# Substitutions in a minibinder against a DUF5615 domain-containing protein

The target was a DUF5615 domain-containing protein from the Bacteroidota/Chlorobiota group.

Target sequence: MKILLDENLPKKLKADFGTEHEVKTVRDMGWLGKKNGEILGLIVFNGFDYFVTIDKNLRFQQNLDRIELKIFLLLAKNNRRETLQVLVEKIKERIQEGNLQKLNEIS

Starting binder sequence: NPLISEEDIRDFLIYIRNMTREVVDGYRNGKMSKKKAEEKFYGILMIMMSFLEEIEEEEEEEHGGGNGDDEEEAVVSRLRRFRRRLRRYLNQ

In silico complex, binder last:
């Protein structure tokens, strides 16, 4: 599965997904500074299966039901890797179970 | 001296054309499924929507909708109508 990590997540979090997934960051893709609408379109155009973010204020205006992309919103007190590692394990379990909505809050 | 120039619009249209050609060629050559091509096209439309929203925001800041020549106002009006139709399509 192909996973995009939002820019404000620690880059070391990529390793916590293991080797089963292809994990890229917004920085890896060269998309720093792009607006949310353009990033969403680029995510879809480039065939990412999941987008992982901690920004609970993120809004997409478009209806996501027409695309395969699913979003994980991490509900955490901070963005430190130690805090987020537990949530990454929950993401991996949710992906394996396959019971996902378009937007999935992980806490 | 608008913030989004005629050159910016031209560069954007070339960008969209190149992505569109990639999808069409990939589908016609059997390198992607119909479903994959449709999803990529949806991504292209989302990118277009974002750019059109940027144009509208700058026009609202600079002109207030009326101080340009009649041809420029007609173009802005057509872009706003296209943006509204695109928004409805993407939100259905």
């Amino acid at each position: 599965m192909k996973i995009l990590l939002d820019e404000n997540l620690p880059k070391k979090l990529k390793a916590d997904f293991g080797t089963e997934h292809e994990v890229k960051t917004v920085r890896d893709m060269g998309w720093l500074g792009k607006k949310n609408g353009e990033i969403l379109g680029l995510i879809v155009f480039n065939g990412f299966d999941y987008f992982v973010t901690i920004d609970k204020n993120l809004r997409f205006q478009q209806n996501l039901d027409r695309i395969e992309l699913k979003i994980f919103l991490l509900l955490a007190k901070n963005n430190r890797r130690e805090t987020l590692q537990v949530l990454v394990e929950k993401i991996k379990e949710r992906i394996q179970e396959g019971n996902l909505q378009k937007l999935n809050e992980i806490s | 001296n608008p913030l989004i120039s005629e050159e910016d619009i031209r560069d954007f249209l070339i960008y969209i054309r190149n992505m569109t050609r990639e999808v069409v060629d990939g589908y016609r050559n059997g390198k992607m499924s119909k479903k994959k091509a449709e999803e990529k096209f949806y991504g292209i439309l989302m990118i277009m929507m974002s750019f059109l929203e940027e144009i509208e925001e700058e026009e609202e800041e600079e002109h207030g909708g009326g101080n340009g020549d009649d041809e420029e106002e007609a173009v802005v009006s057509r872009l706003r109508r296209f943006r509204r139709r695109l928004r409805r399509y993407l939100n259905q």

All structures and binding effects described here were predicted by computation, and none was measured.

## Binder surfaces around target Q61 and F45

Step 1 introduced M48I in binder helix 2, where the methionine had no consistent contact with the target. With M48I, predicted binding came out about equal to that of the starting design, which remained the reference, the best design so far. The isoleucine made no lasting contact either, which probably explains the tolerance.

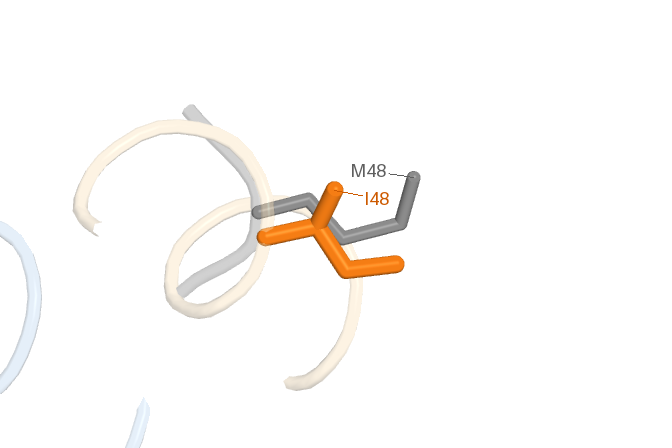
Close-up of M48I, with the old side chain in gray and the new one in orange; target residues, blue in these close-ups, are too distant to appear here. Only one of the repeated predictions is pictured each time, with dashes for its possible hydrogen bonds; only those that persist from model to model count as bonds in the text.

Step 2 made R87L in helix 3, replacing an arginine that hydrogen-bonded to target Q61. Relative to the reference, R87L was predicted to be neutral for binding and was not kept. The leucine rested against Q61, and binder E53 gained a hydrogen bond to that residue, while binder Q92 lost its backbone hydrogen bond to target N63. These gains and losses may have balanced.

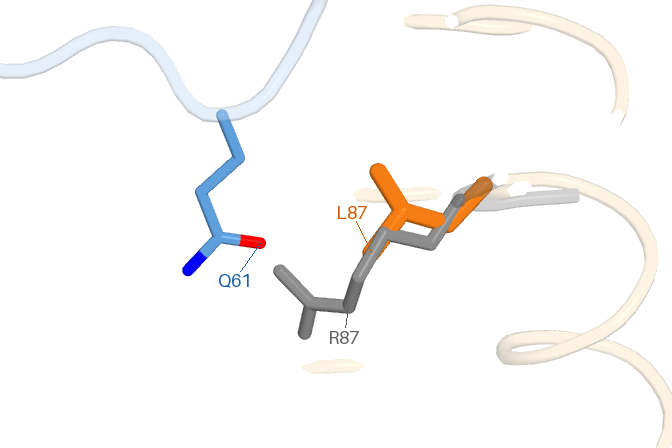
R87L shown with target Q61.

In step 3, M19I replaced a helix 1 methionine that lay against target F45. The computed verdict on this variant was destabilizing for binding, and it was discarded. The isoleucine still touched F45, but binder E22 lost contact with that ring, and binder L90 with target Q62. A side chain that branches close to the backbone may fit here less well than flexible methionine.

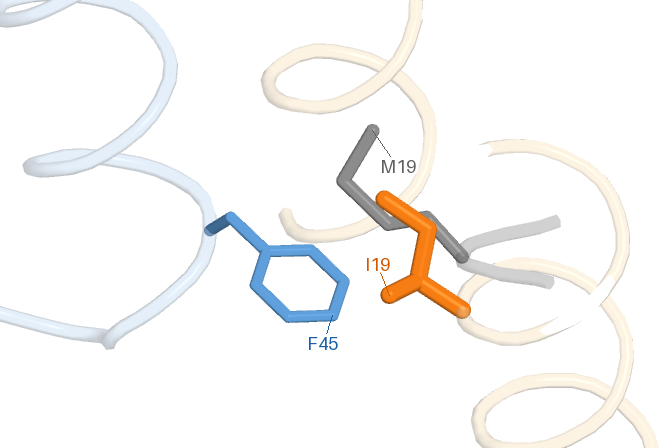
M19I shown with target F45.

Step 4 exchanged the same F45-facing methionine through M19R. With arginine in place, the binder was predicted to underperform the reference, so M19 stayed. The arginine reached F45, but contacts were lost between binder E22 and F45 and between binder S50 and target G37. Together, the two substitutions suggested that touching the ring was not enough, and that the site preferred a chain both unbranched and nonpolar.

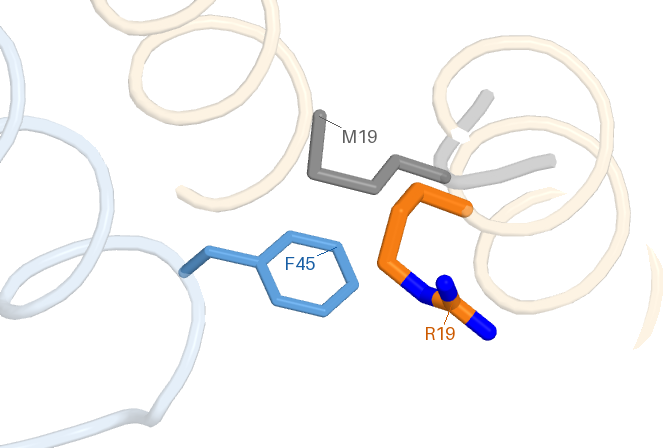
M19R shown with target F45.

Step 5 tested K40R in helix 2, where the lysine lay along target F45 and hydrogen-bonded to its backbone. Modelled binding came out about level with the reference, which was unchanged. The arginine kept the side-chain contact without the hydrogen bond, and binder S50 lost both its contact with target G37 and its bond to the target E38 backbone. A long, flexible, positively charged side chain appeared sufficient at position 40.

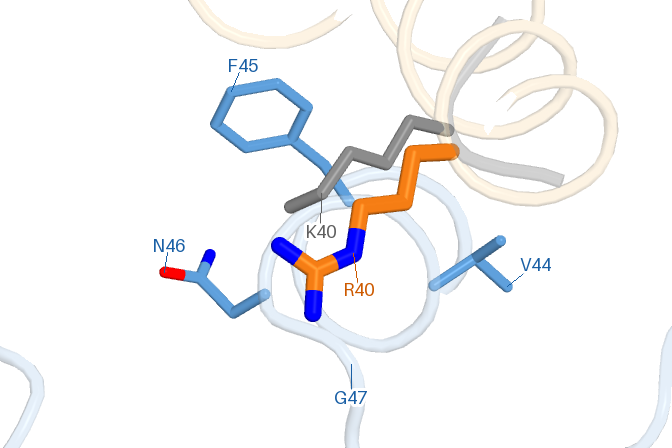
K40R shown with target V44, F45, N46 and G47.

## Helix 2 and the edges of the interface

Step 6 introduced M46F at a helix 2 methionine nestled among target L40, G41, V44, Q62 and I67. The substitution was likely neutral for binding, according to the prediction, and was not adopted. Phenylalanine touched the same residues, suggesting that this largely nonpolar hollow had room for a ring. Binder Y42 gained a hydrogen bond to target R66, while binder L90 and Q92 lost their respective interactions with target Q62 and N63.

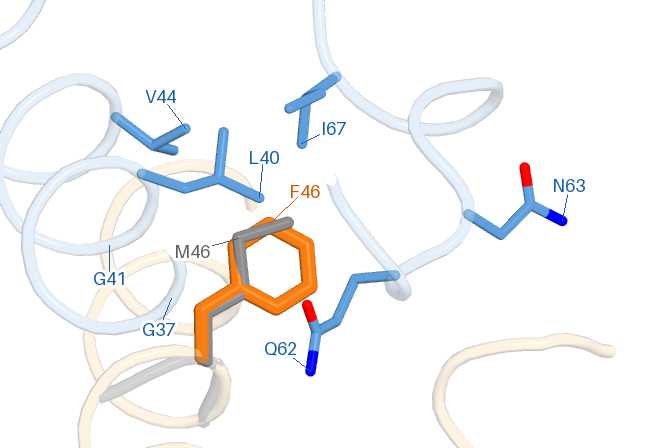
M46F shown with target residues including L40, G41, V44, Q62 and I67.

In step 7, E54D shortened a helix 2 glutamate that only grazed target K35. The variant was judged neutral for predicted binding and was set aside. The aspartate formed a salt bridge with target K35. Such pairs often add little at an exposed edge, where water competes for both charges, and that may have applied here.

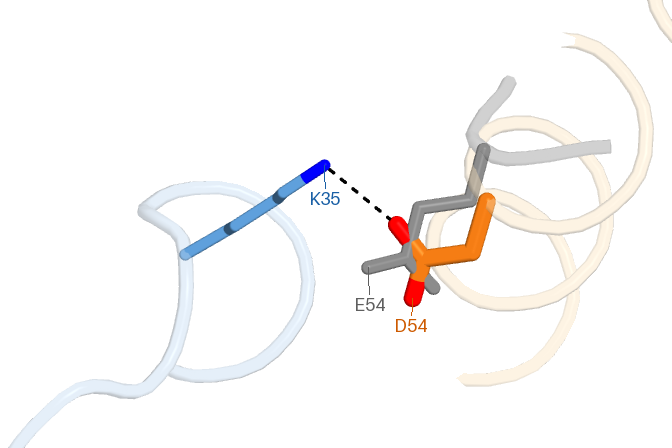
E54D shown with target K35.

Step 8 made Y42W in helix 2, where the tyrosine rested on target R66 and I67. With tryptophan in place, the modelled binder appeared to match the reference, and Y42 was retained. The larger ring covered the same residues, so either aromatic side chain seemed adequate against this target loop.

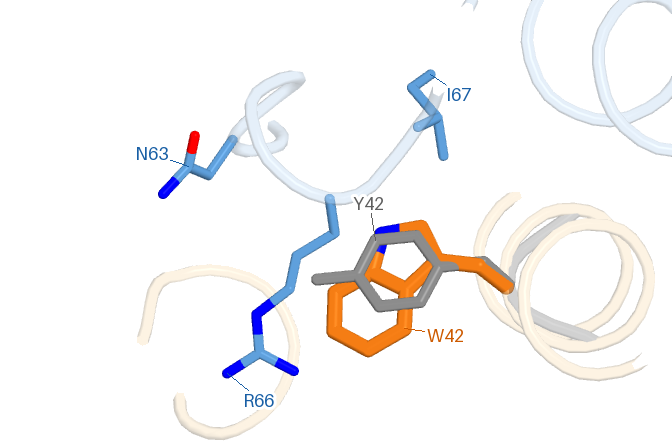
Y42W shown with target N63, R66 and I67.

Step 9 applied N91A to the binder's C-terminal loop, where the asparagine brushed target Q61, Q62 and N63. Computed binding came out about the same as for the reference, and the substitution was not carried forward. The alanine kept only a faint contact with N63. The asparagine's amide had probably contributed little.

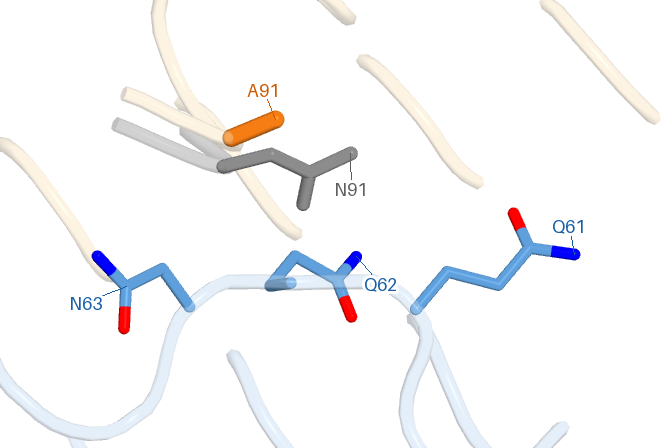
N91A shown with target Q61, Q62 and N63.

In step 10, V23T placed a hydroxyl on a helix 1 residue that had been in contact with target F45. V23T was expected to be neutral for binding, and the reference stood. Threonine, similar in shape to valine but more polar, made only marginal contact with the ring. Position 23 therefore seemed a lesser part of this patch than position 19.

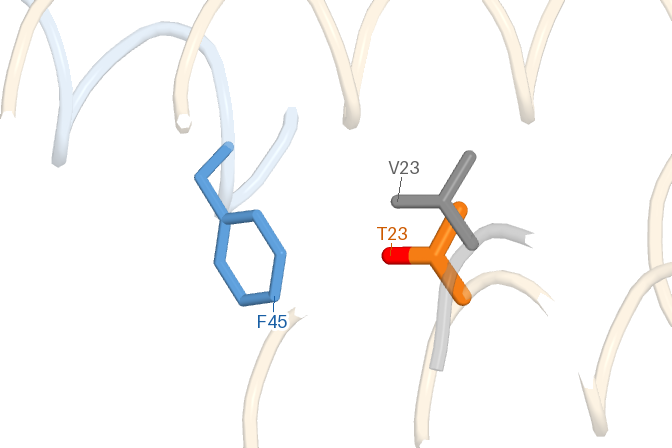
V23T shown with target F45.

Step 11 tested R87K, again replacing the helix 3 arginine that hydrogen-bonded to target Q61. The predicted verdict was neutral for binding, and the variant was not kept. The lysine had no persistent contact with the target. Taken with R87L, this suggested that the arginine's hydrogen bond was dispensable.

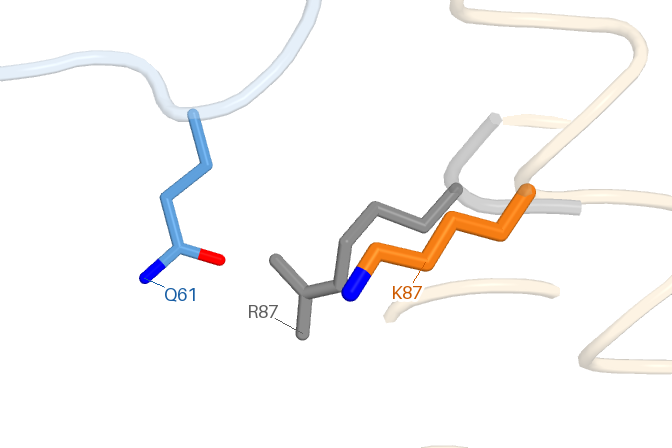
R87K shown with target Q61.

## The middle of helix 2

Step 12 introduced M49E at a methionine that made only glancing contact with target Q62. With M49E in place, the binder was predicted to outbind the reference, and it became the new reference.

The glutamate was likewise only in slight contact with Q62, and the changes lay elsewhere. Binder M46 gained a backbone hydrogen bond to Q62, and binder I47 came against target E38. Binder E39 lost its packing and backbone hydrogen bond with target E68, and binder L90 moved off Q62. A small shift in the seating of helix 2 was possible, but the contacts did not clearly explain the gain.

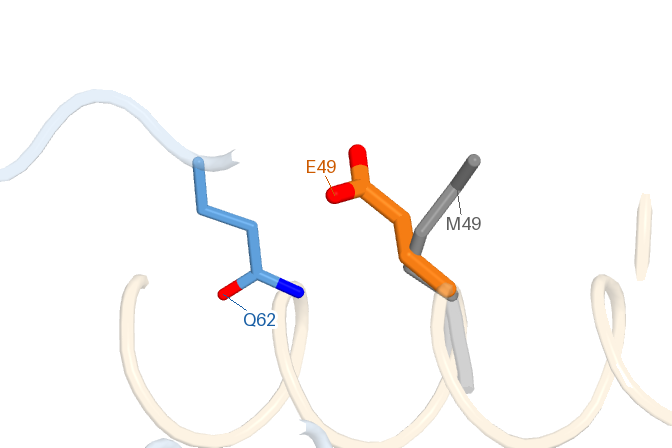
M49E shown with target Q62.

In step 13, I47T replaced an isoleucine that now lay against target E38, G41 and L42. Predicted binding came out far weaker than for the reference, and the variant was rejected. The complex could not be modelled reliably, so no new contacts could be assigned. Because target G41 has no side chain, it leaves a shallow recess in its helix, which the smaller, more polar threonine probably filled poorly.

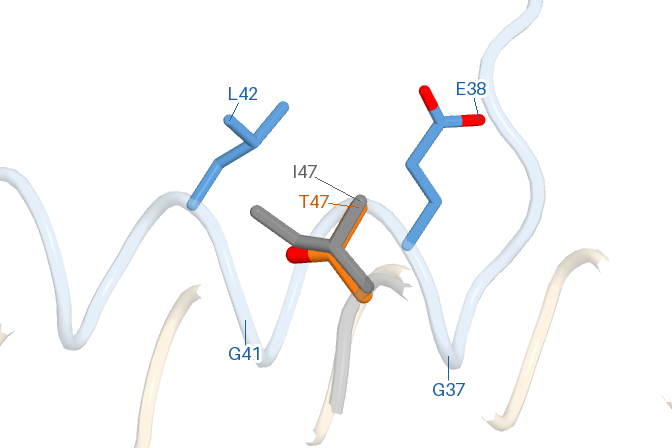
I47T shown with target G37, E38, G41 and L42.

## The F45 patch and the R66–E68 loop

Step 14 made E22L in helix 1, where the glutamate leaned on target F45. Relative to the reference, E22L was computed to be neutral for binding and was not adopted. The leucine held no stable contact with the target, while binder E39 regained contact with target E68. The contact at position 22 thus seemed expendable, making its loss an unlikely sole cause of the earlier results at position 19.

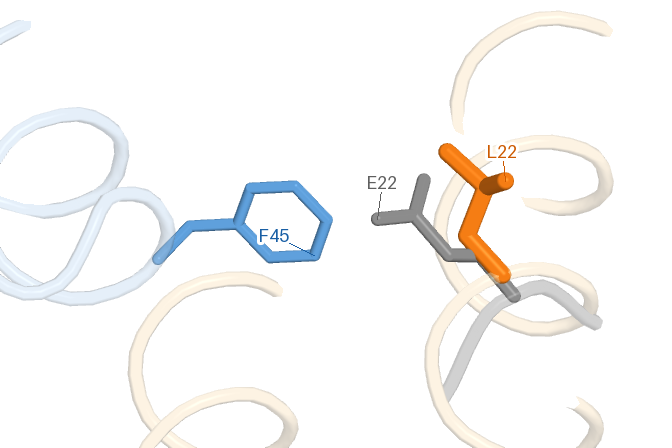
E22L shown with target F45.

Step 15 replaced the same F45-contacting glutamate through E22I. This variant also received a predicted verdict of neutral for binding, and E22 stayed. The isoleucine did lie against F45. Since charged and nonpolar residues fared alike, whether or not they reached the ring, position 22 was probably peripheral.

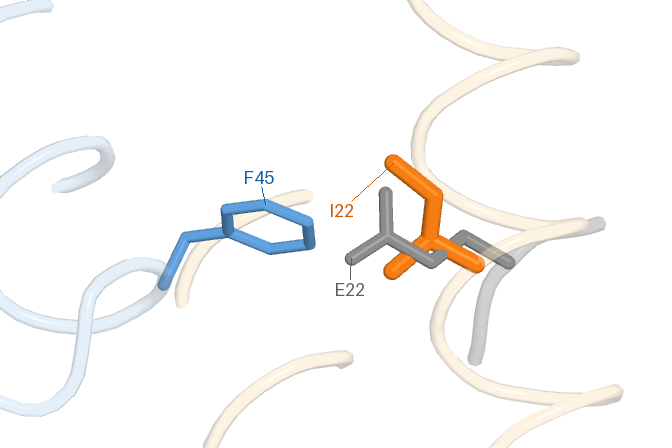
E22I shown with target F45.

In step 16, E39Q changed a helix 2 glutamate that sat near the like charge of target E68. With glutamine in place, the binder appeared in the prediction to outbind the reference. This design, carrying E39Q/M49E, became the new reference.

The glutamine hydrogen-bonded to the backbone of target R66 and E68 and fitted against target I67 and E68, although binder M46 lost its backbone bond to target Q62. The likely benefit was twofold: the neutral amide removed a repulsion, and it could donate hydrogen bonds to backbone carbonyls, which a charged carboxylate cannot.

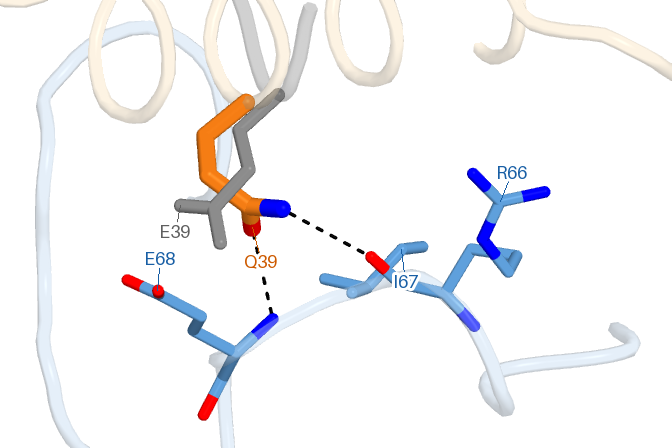
E39Q shown with target R66, I67 and E68.

Step 17 introduced G43I in helix 2, where the glycine lightly touched target G41, V44 and F45. With G43I, computed binding came out much weaker than for the reference, and the glycine was retained. No dependable binding arrangement emerged. Glycine probably let the binder helix approach the target helix closely, and a bulky branched side chain would have wedged them apart.

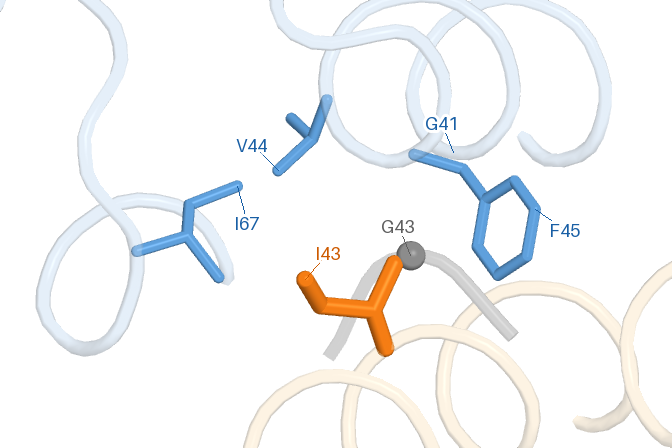
G43I shown with target G41, V44, F45 and I67.

Step 18 tested K40Y at the lysine that lay along target F45 and bonded to its backbone. K40Y was predicted to be strongly detrimental to binding and was discarded. The tyrosine touched F45 without the hydrogen bond. Binder M46 lost contact with target V44 and binder I47 with target E38, while binder S50 gained contact with E38.

K40R had lost the same hydrogen bond at no evident cost, so that loss alone was an unlikely explanation. More plausibly, the rigid ring disturbed the neighbouring packing, or a positive charge mattered near the end of the target helix.

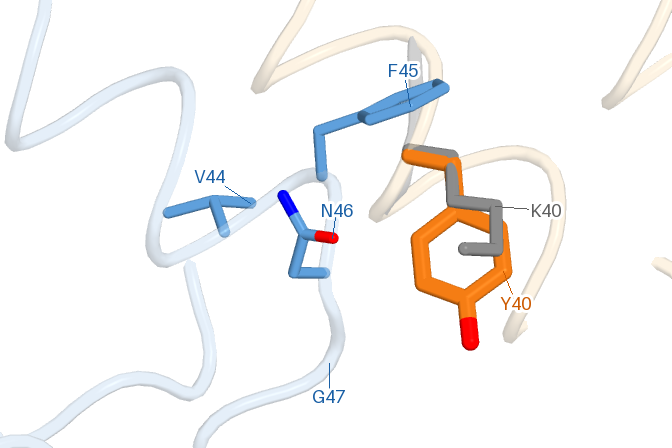
K40Y shown with target V44, F45, N46 and G47.

In step 19, K35R replaced a binder helix 2 lysine that formed a salt bridge with target E68. The modelled verdict was neutral for binding, and the reference was unchanged. Arginine preserved the salt bridge, suggesting that either positive side chain could serve.

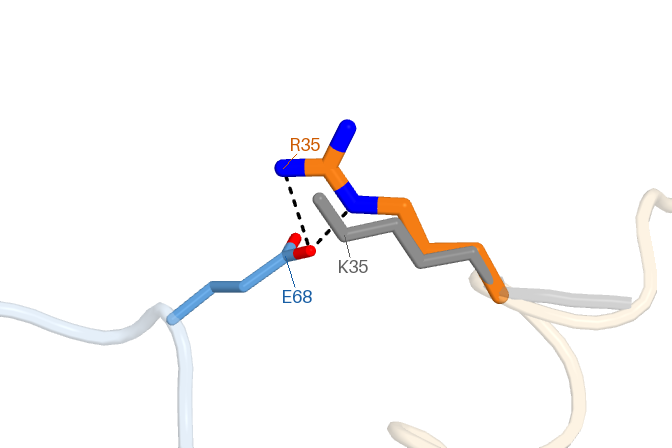
K35R shown with target E68.

## The resulting complex

The best design overall carried E39Q/M49E. It was predicted to bind better than the starting design, and its interface was modelled with confidence.

Final binder sequence: NPLISEEDIRDFLIYIRNMTREVVDGYRNGKMSKKKAEQKFYGILMIMESFLEEIEEEEEEEHGGGNGDDEEEAVVSRLRRFRRRLRRYLNQ

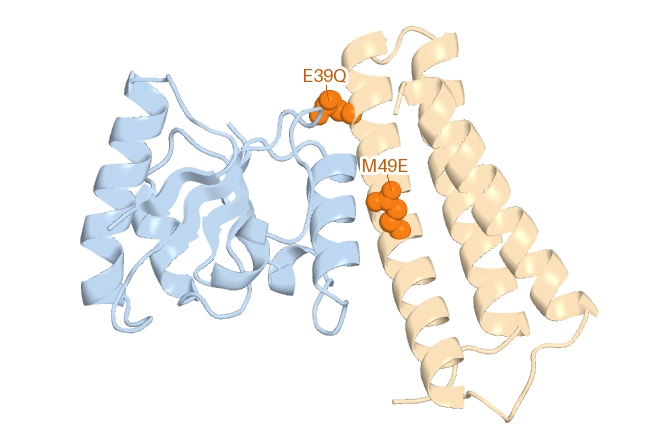
The whole final complex, with the target in pale blue, the binder in pale orange and the side chains that differ from the start as orange spheres.

## What the target wants from a binder

The predictions favored a close fit of binder helix 2 against the target helix running from G37 to F45. That meant glycine at binder position 43, a substantial nonpolar side chain such as isoleucine at 47, and methionine or phenylalanine at 46. Around target F45, they favored methionine at binder position 19 and lysine or arginine at 40, with binder I44 also touching the ring but left untested.

Along the target's R66–E68 loop, the predictions favored a neutral hydrogen-bond donor, glutamine, at binder position 39. An aromatic residue at 42 and a positive one at 35 suited this loop, although no other kinds were tried. Glutamate was preferred to methionine at binder position 49, for reasons that remained unclear.

The choices to avoid, by these predictions, were bulk at binder position 43, a smaller polar residue at 47, tyrosine at 40, isoleucine or arginine at 19, and a negative charge beside target E68. The substitutions tried at binder positions 22, 23, 48, 54, 87 and 91 left expected binding about the same, even when they added a salt bridge or removed a hydrogen bond.